User: The target is an HTH cro/C1-type domain-containing protein from bacteria.

Target sequence: MYLPRLRDLREDHDMTQAQIAAILGIDQRVYSIYETGKRDIPLPHLVTLADYYKVSTDYLLGREKS

Starting binder: GPPLTADEREEREMLEYARRILGAAGLLEADLDNPRIQEELREYGRRKYRDLSEAEKEYFVRWFKSVIAEEQERLRAAAQ

Folding the sequences together gives this model.
């Protein structure tokens, strides 16, 4: 499932994929697989990013306007 | 035995909640008994997601189905 708000939020914060991967405690190549939608990001990681970006998980899932 | 701590009770409640979501989505108990699947469920309980939105529930089910499909593929490959 492709979640375009992950890339949009990262770019809006001027961060690299490696920096986001470090926040999640995963390899940068694994984060790239999640951000491009090649594999579904696990819910625990989605929650971590929602907390980091100060948005809801529903927003990241495209179900909430922000 | 000794009574559960507050943290242990919350983890147990979140695990039961997660299993009910997956059961309502039609996942079989045999799939949920797989040690790899149980490890992912235990991680859910440790994170204490008490009030999932409808979108989060749908995503949770979708994600667990993909984990089960990957595990089934891994077992088939190991049997060759």
């Amino acid at each position: 499932m492709y979640l375009p708000r992950l890339r949009d939020l990262r770019e809006d914060h001027d961060m690299t994929q490696a920096q986001i991967a470090a926040i999640l405690g995963i390899d940068q190549r694994v984060y790239s697989i999640y951000e491009t939608g090649k594999r579904d990001i696990p819910l625990p990681h989605l929650v971590t990013l929602a907390d980091y970006y100060k948005v809801s998980t529903d927003y990241l899932l495209g179900r909430e306007k922000s | 035995g000794p009574p559960l701590t507050a943290d242990e009770r919350e983890e147990r409640e979140m695990l039961e909640y997660a299993r009910r979501i997956l059961g309502a989505a039609g996942l079989l108990e045999a799939d949920l008994d797989n040690p790899r699947i149980q490890e992912e469920l235990r991680e859910y309980g440790r994170r204490k997601y008490r009030d999932l939105s409808e979108a989060e529930k749908e995503y949770f089910v979708r994600w667990f189905k993909s984990v089960i499909a990957e595990e089934q593929e891994r077992l088939r490959a190991a049997a060759q």

All structures and binding effects here are computed by a model, not measured.

What does S53->H/Y59->L do to the binder?

Expert: The predicted effect is negative. Binder S53 hydrogen-bonds to target D58, while Y59, on helix 3, lies against target M1, I41, L43 and L61 and hydrogen-bonds to the I41 backbone. Leucine cannot make that bond, but the variant has no reliable pose, and either mutation could be responsible.

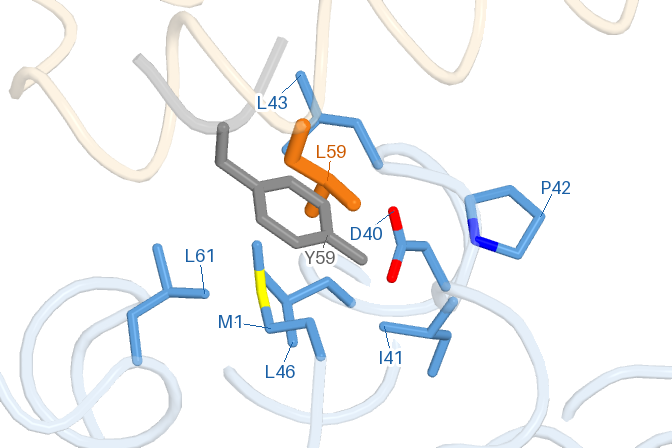
Y59->L near target M1, I41, L43 and L61, with the old side chain gray, the new one orange and target residues blue. Only one of the repeated predictions is pictured each time, with dashes for its possible hydrogen bonds; only those that persist from model to model count as bonds in the text.

User: What about L52->I/E56->A?

Expert: This pair is predicted to be neutral. Binder loop residue 52 loses a faint contact with target L43. Alanine gives up E56's hydrogen bond to target T57, but also removes a negative charge beside target D58, so loss and relief may cancel. The start remains the running best.

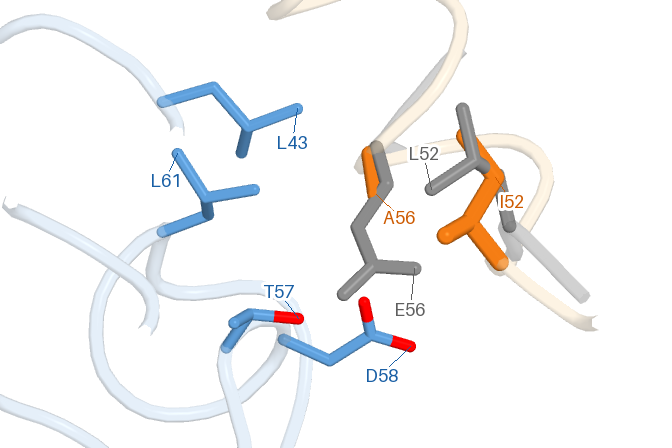
L52->I/E56->A near target L43, T57, D58 and L61.

User: And K48->I?

Expert: The modelled interaction is essentially unchanged, and the mutation is not kept. Neither side chain at this loop position makes lasting contact with the target in this design.

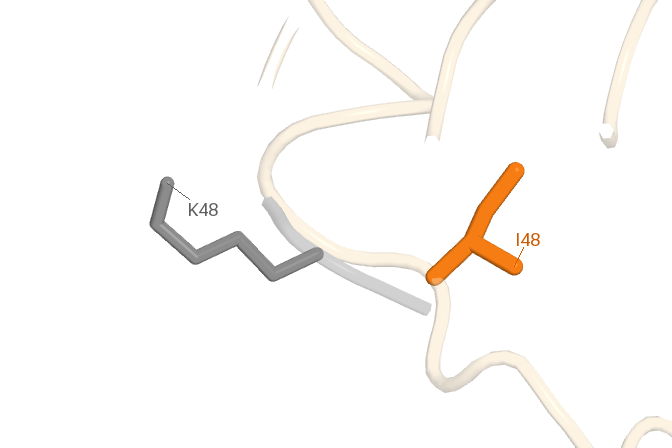
K48->I, with the old binder overlaid on the new pose and no target residue near enough to draw.

User: How does E56->A/Y59->M fare?

Expert: The modelled interaction gets weaker, and no dependable pose emerges. The binder loses its side-chain hydrogen bonds to target T57 and I41. Since E56->A was tolerated in another pairing, suspicion falls on methionine replacing the aromatic ring.

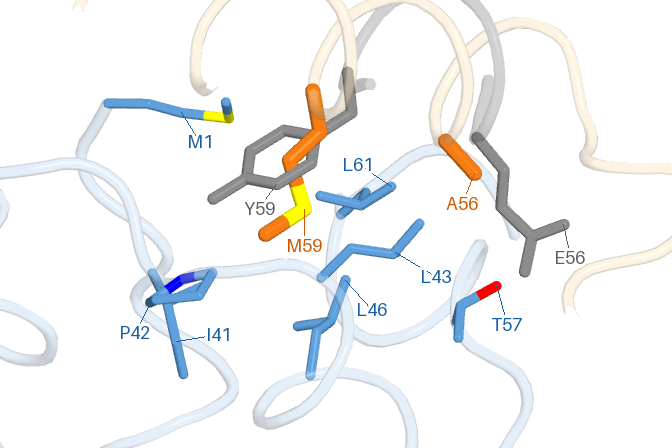
E56->A/Y59->M near target M1, I41, L43, T57 and L61.

User: What happens with A55->Y?

Expert: It is predicted to be deleterious. Binder A55, on helix 3, rests against target R63. A rigid ring may not fit there, though the new pose is too uncertain to tell.

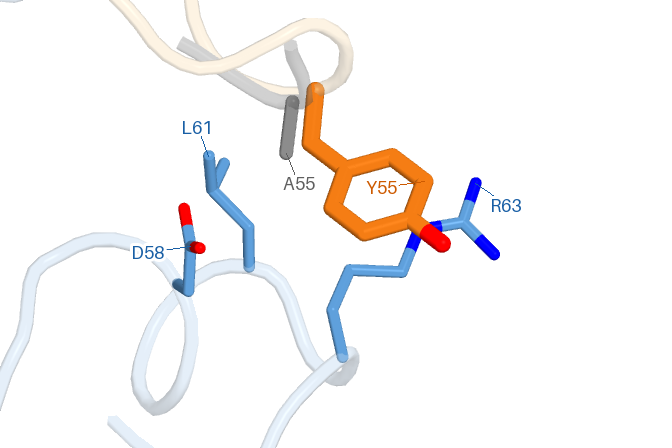
A55->Y near target D58, L61 and R63.

User: And E43->K/Y59->E?

Expert: The predicted effect is strongly negative, with no trustworthy pose. Binder E43 only grazes target P44, whereas Y59 occupies a largely hydrophobic patch. Placing a charge in that patch is the likelier cause, though the pair cannot establish it.

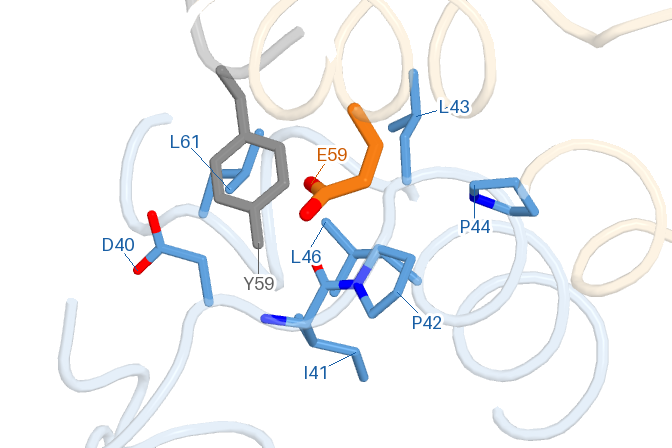
Y59->E, overlaid on the earlier pose, near target I41, L43, L46 and L61.

User: What does R47->K/A55->K give?

Expert: The predicted effect is neutral, so the start stays. Binder residue 47 shifts from target P44 to V47, and K55 lies along target D58 and L61 instead of R63. Position 55 thus has room for a long side chain, perhaps provided it is flexible.

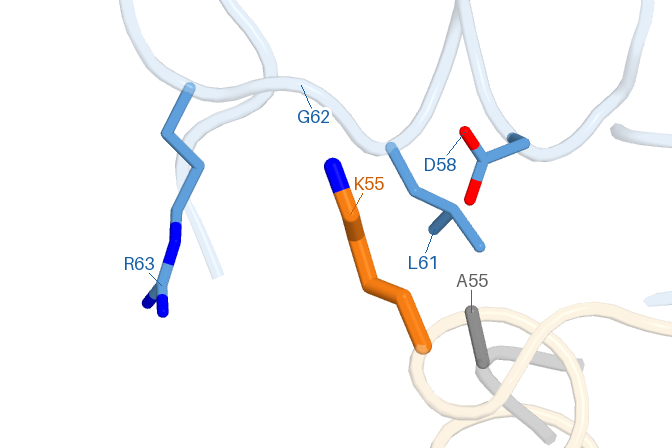
A55->K near target D58, L61 and R63.

User: How about R12->Q/Y49->K?

Expert: The modelled interaction holds about level, and neither mutation is retained. Binder residue 12, on helix 1, has no stable target contact either way. In the loop, K49 keeps the tyrosine's contact with target V47 and loses P44, so that ring seems dispensable.

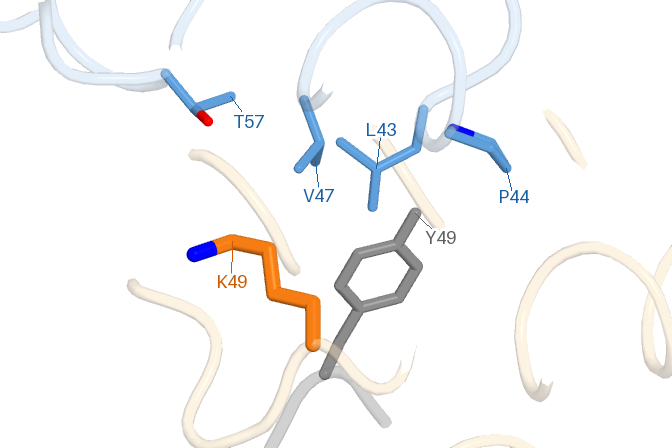
Y49->K near target L43, P44 and V47.

User: What does Y59->E do alone?

Expert: It is predicted to be severely deleterious, and the pose is unreliable. This substitution suffices without E43->K, probably because it removes the ring's packing and puts a carboxylate among target M1, I41, L43 and L61.

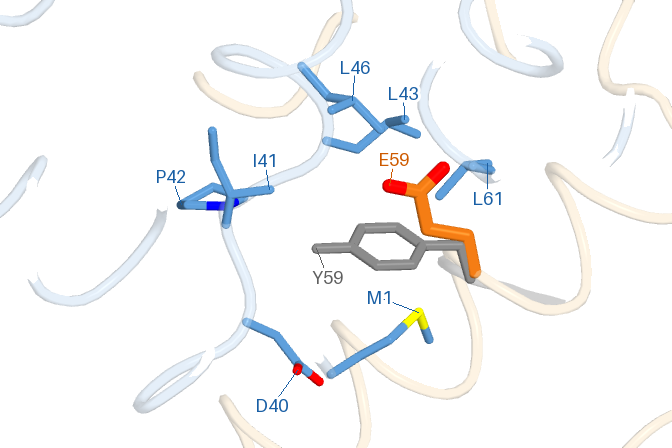
Y59->E, overlaid on the earlier pose, near target M1, I41, L43 and L61.

User: And E39->A/Y44->F?

Expert: The modelled interaction gets stronger, and this design becomes the running best. Both positions are on binder helix 2, and neither had a steady target contact. A39 still has none, F44 brushes target L43 and P44, and binder Y59 gains target L46. Losing a hydroxyl may suit those nonpolar neighbours, but neither mutation can be credited alone.

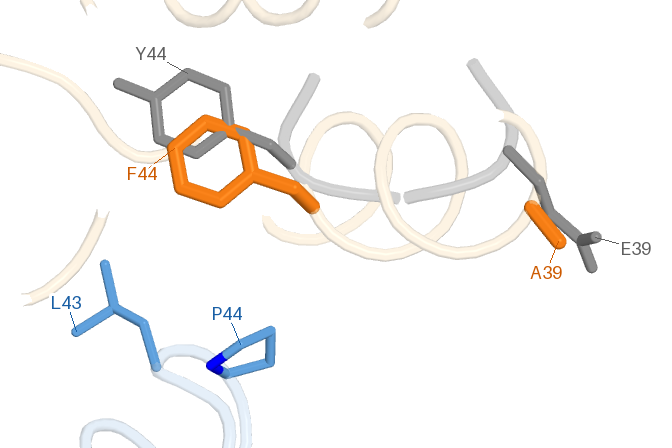
E39->A/Y44->F near target L43 and P44.

User: What does K48->I do on this background?

Expert: Here the predicted effect is strongly positive, giving a new running best. Binder K48 had no persistent contact, but I48 settles against target P44 and V47, while binder Y49 leaves P44. A branched hydrocarbon suits that nonpolar surface. The same mutation was neutral earlier, so E39->A/Y44->F may have positioned the loop to use it.

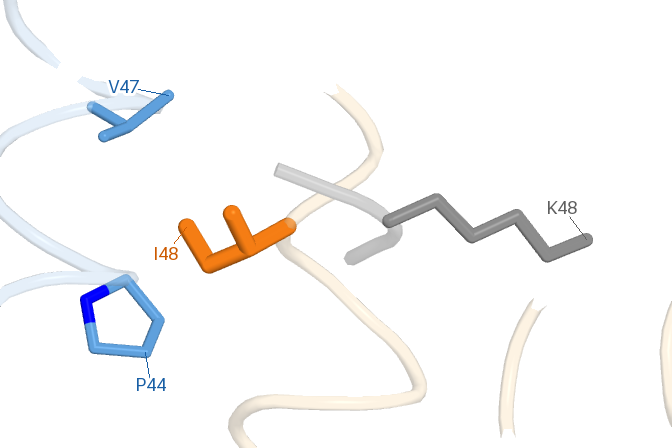
K48->I near target P44 and V47.

User: What about E56->D/F60->Y?

Expert: The modelled interaction gets much weaker, leaving no credible pose. On binder helix 3, the shorter aspartate may miss the hydrogen bond to target T57, and tyrosine adds a hydroxyl where F60 meets target L43. Their effects cannot be separated.

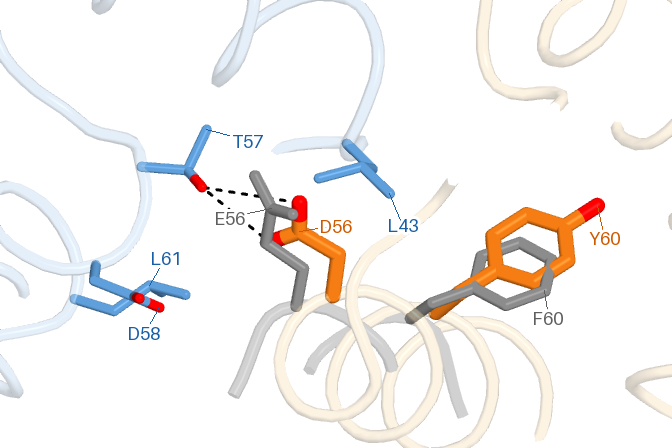
E56->D/F60->Y near target L43, T57, D58 and L61.

User: And E56->Q?

Expert: The predicted effect is sharply negative, and the pose cannot be trusted. Glutamine removes the like charge near target D58 and could in principle still bond to T57, so the contacts do not explain this. The running best seems to need glutamate, although the start tolerated alanine alongside L52->I.

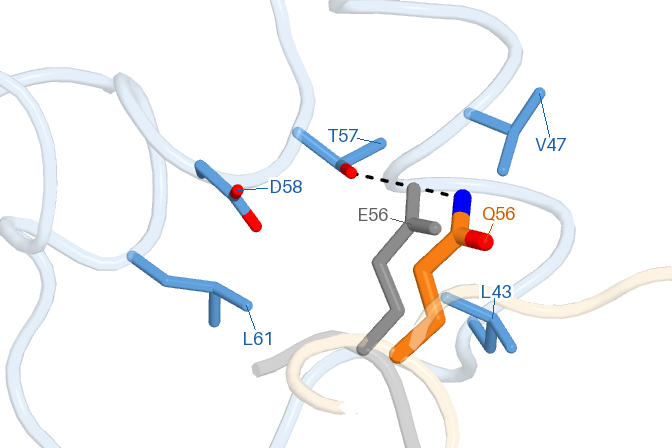
E56->Q near target L43, T57 and D58.

User: How does R47->L turn out?

Expert: It is predicted to be highly deleterious. In the running best, R47 on binder helix 2 touches target P44 and hydrogen-bonds to its backbone, to H45 and to T48. Leucine keeps only the packing, which suggests those bonds matter. Lysine was tolerated in the starting design, where R47 did not make them.

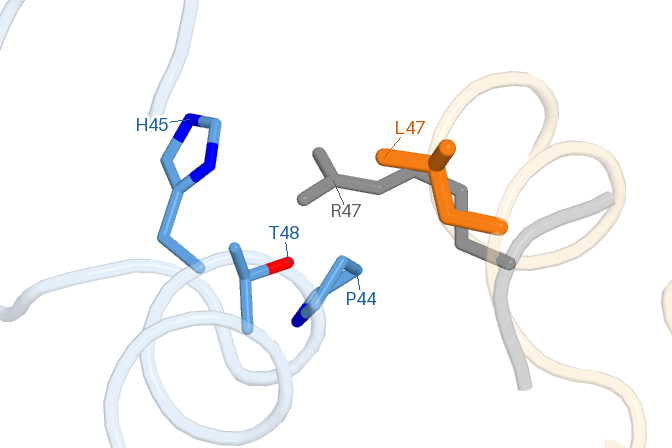
R47->L near target P44, H45 and T48.

User: What about L27->V/W63->Y?

Expert: The pair is predicted to be beneficial and becomes the running best. Binder loop residue 27 has no regular target contact before or after. On helix 3, Y63 keeps the tryptophan's contacts with target D40 and P42 and adds I41, while binder Y59 loses target L43. The smaller ring may fit this target loop better, though it is not tested alone.

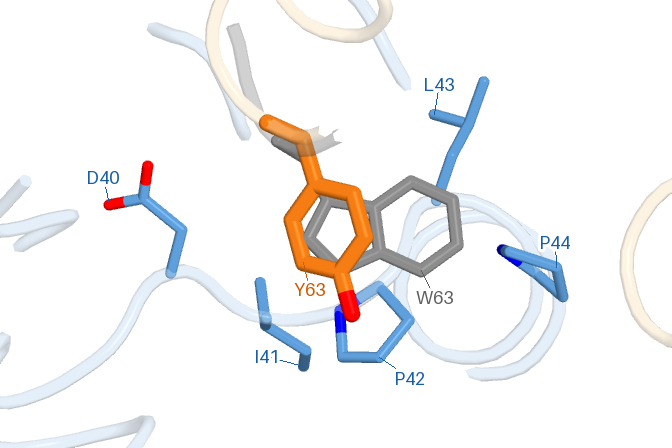
W63->Y near target D40, I41 and P42.

User: And E43->Q/F60->H?

Expert: The modelled interaction gets weaker. Binder residue 43 still just skims target P44, but H60 loses the phenylalanine's contact with target L43. Binder I48 picks up L43, and R47 loses its bond to the target P44 backbone. A polar ring is plausibly a poor partner for leucine, though Q43 may contribute.

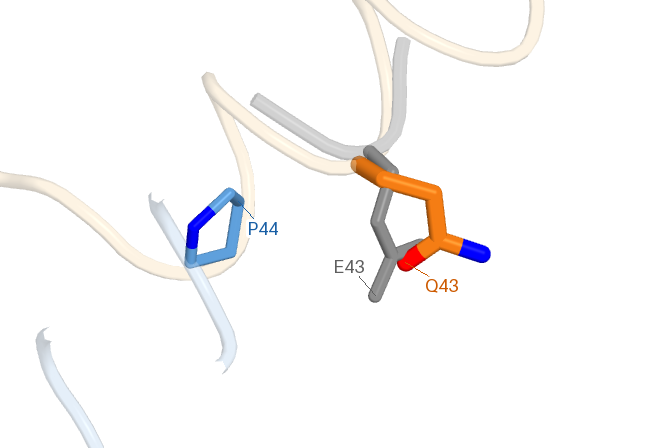
E43->Q near target P44.

User: What does E56->V do?

Expert: The predicted effect is large and negative. Valine still touches target L43 and T57 but cannot hydrogen-bond to T57. Binder R47 also loses its bond to target H45, and I48 loses target V47, although F44 gains L43. With the glutamine result, this suggests glutamate specifically helps seat this version of the binder.

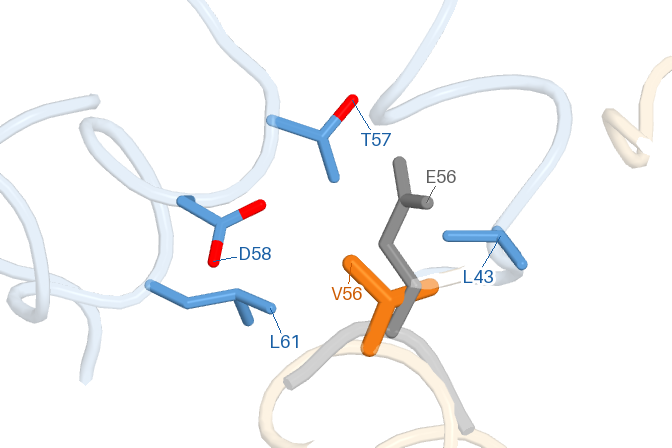
E56->V near target L43, T57 and D58.

User: And Y59->E in the current running best?

Expert: The modelled interaction again gets far weaker, with no convincing pose. Here binder Y59 contacts target M1 and L61 and bonds to the I41 backbone. The gains elsewhere apparently cannot offset a charge in its place.

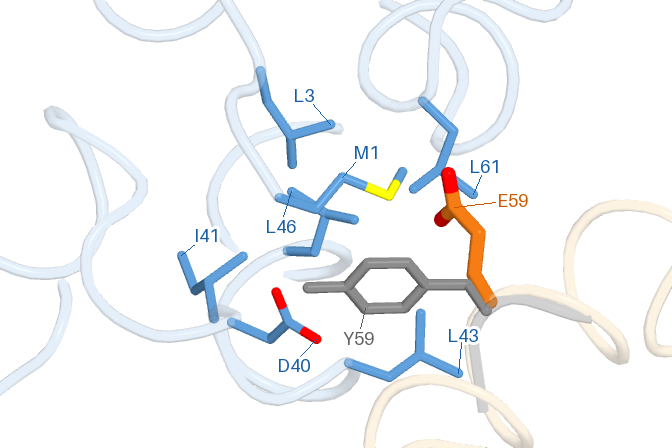
Y59->E, overlaid on the earlier pose, near target M1, I41 and L61.

User: What about R47->Y/I48->M?

Expert: This design is predicted to be deleterious. Binder M48 preserves the contacts with target P44 and V47, and Y49 gains V47. Y47, however, only grazes P44 and makes none of arginine's hydrogen bonds. That is the probable cause, consistent with R47->L.

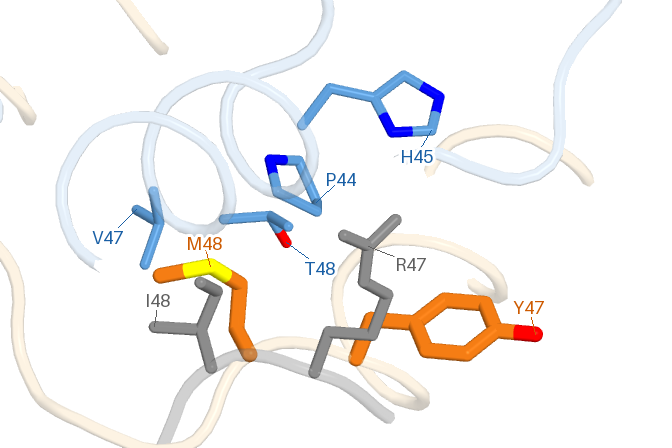
R47->Y/I48->M near target P44, H45, V47 and T48.

User: Which design is best overall, and what does this target want?

Expert: The best carries L27->V/E39->A/Y44->F/K48->I/W63->Y. Its modelled interaction is much stronger than the start's, and its interface is confidently predicted.

Final binder: GPPLTADEREEREMLEYARRILGAAGVLEADLDNPRIQAELREFGRRIYRDLSEAEKEYFVRYFKSVIAEEQERLRAAAQ

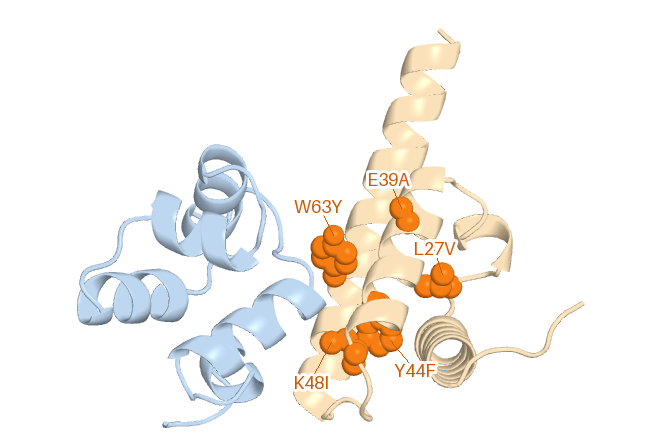
The whole final complex, with the target pale blue, the binder pale orange and side chains that differ from the start as orange spheres.

The predictions favor a hydrophobic centre with well-placed hydrogen bonds. On the binder, that means Y59 against target M1, L61 and the I41 backbone, F60 against target L43, and I48 against target P44 and V47. They also favor binder R47 bonding to target P44, H45 and T48, and binder E56 bonding to target T57 despite nearby D58.

F44 and Y63 belong to favorable pairs, with the binder's Y63 covering target D40 to P42. Salt bridges from binder E58, R62 and E70 to target R63, D40 and R39, respectively, complete the modelled interface but are untested.

The predictions argue against glutamate at binder position 59, tyrosine at 55, and replacing R47 or E56 in the improved binder. On weaker evidence from paired mutations, they also disfavor aliphatic residues at 59 and more polar rings at 60.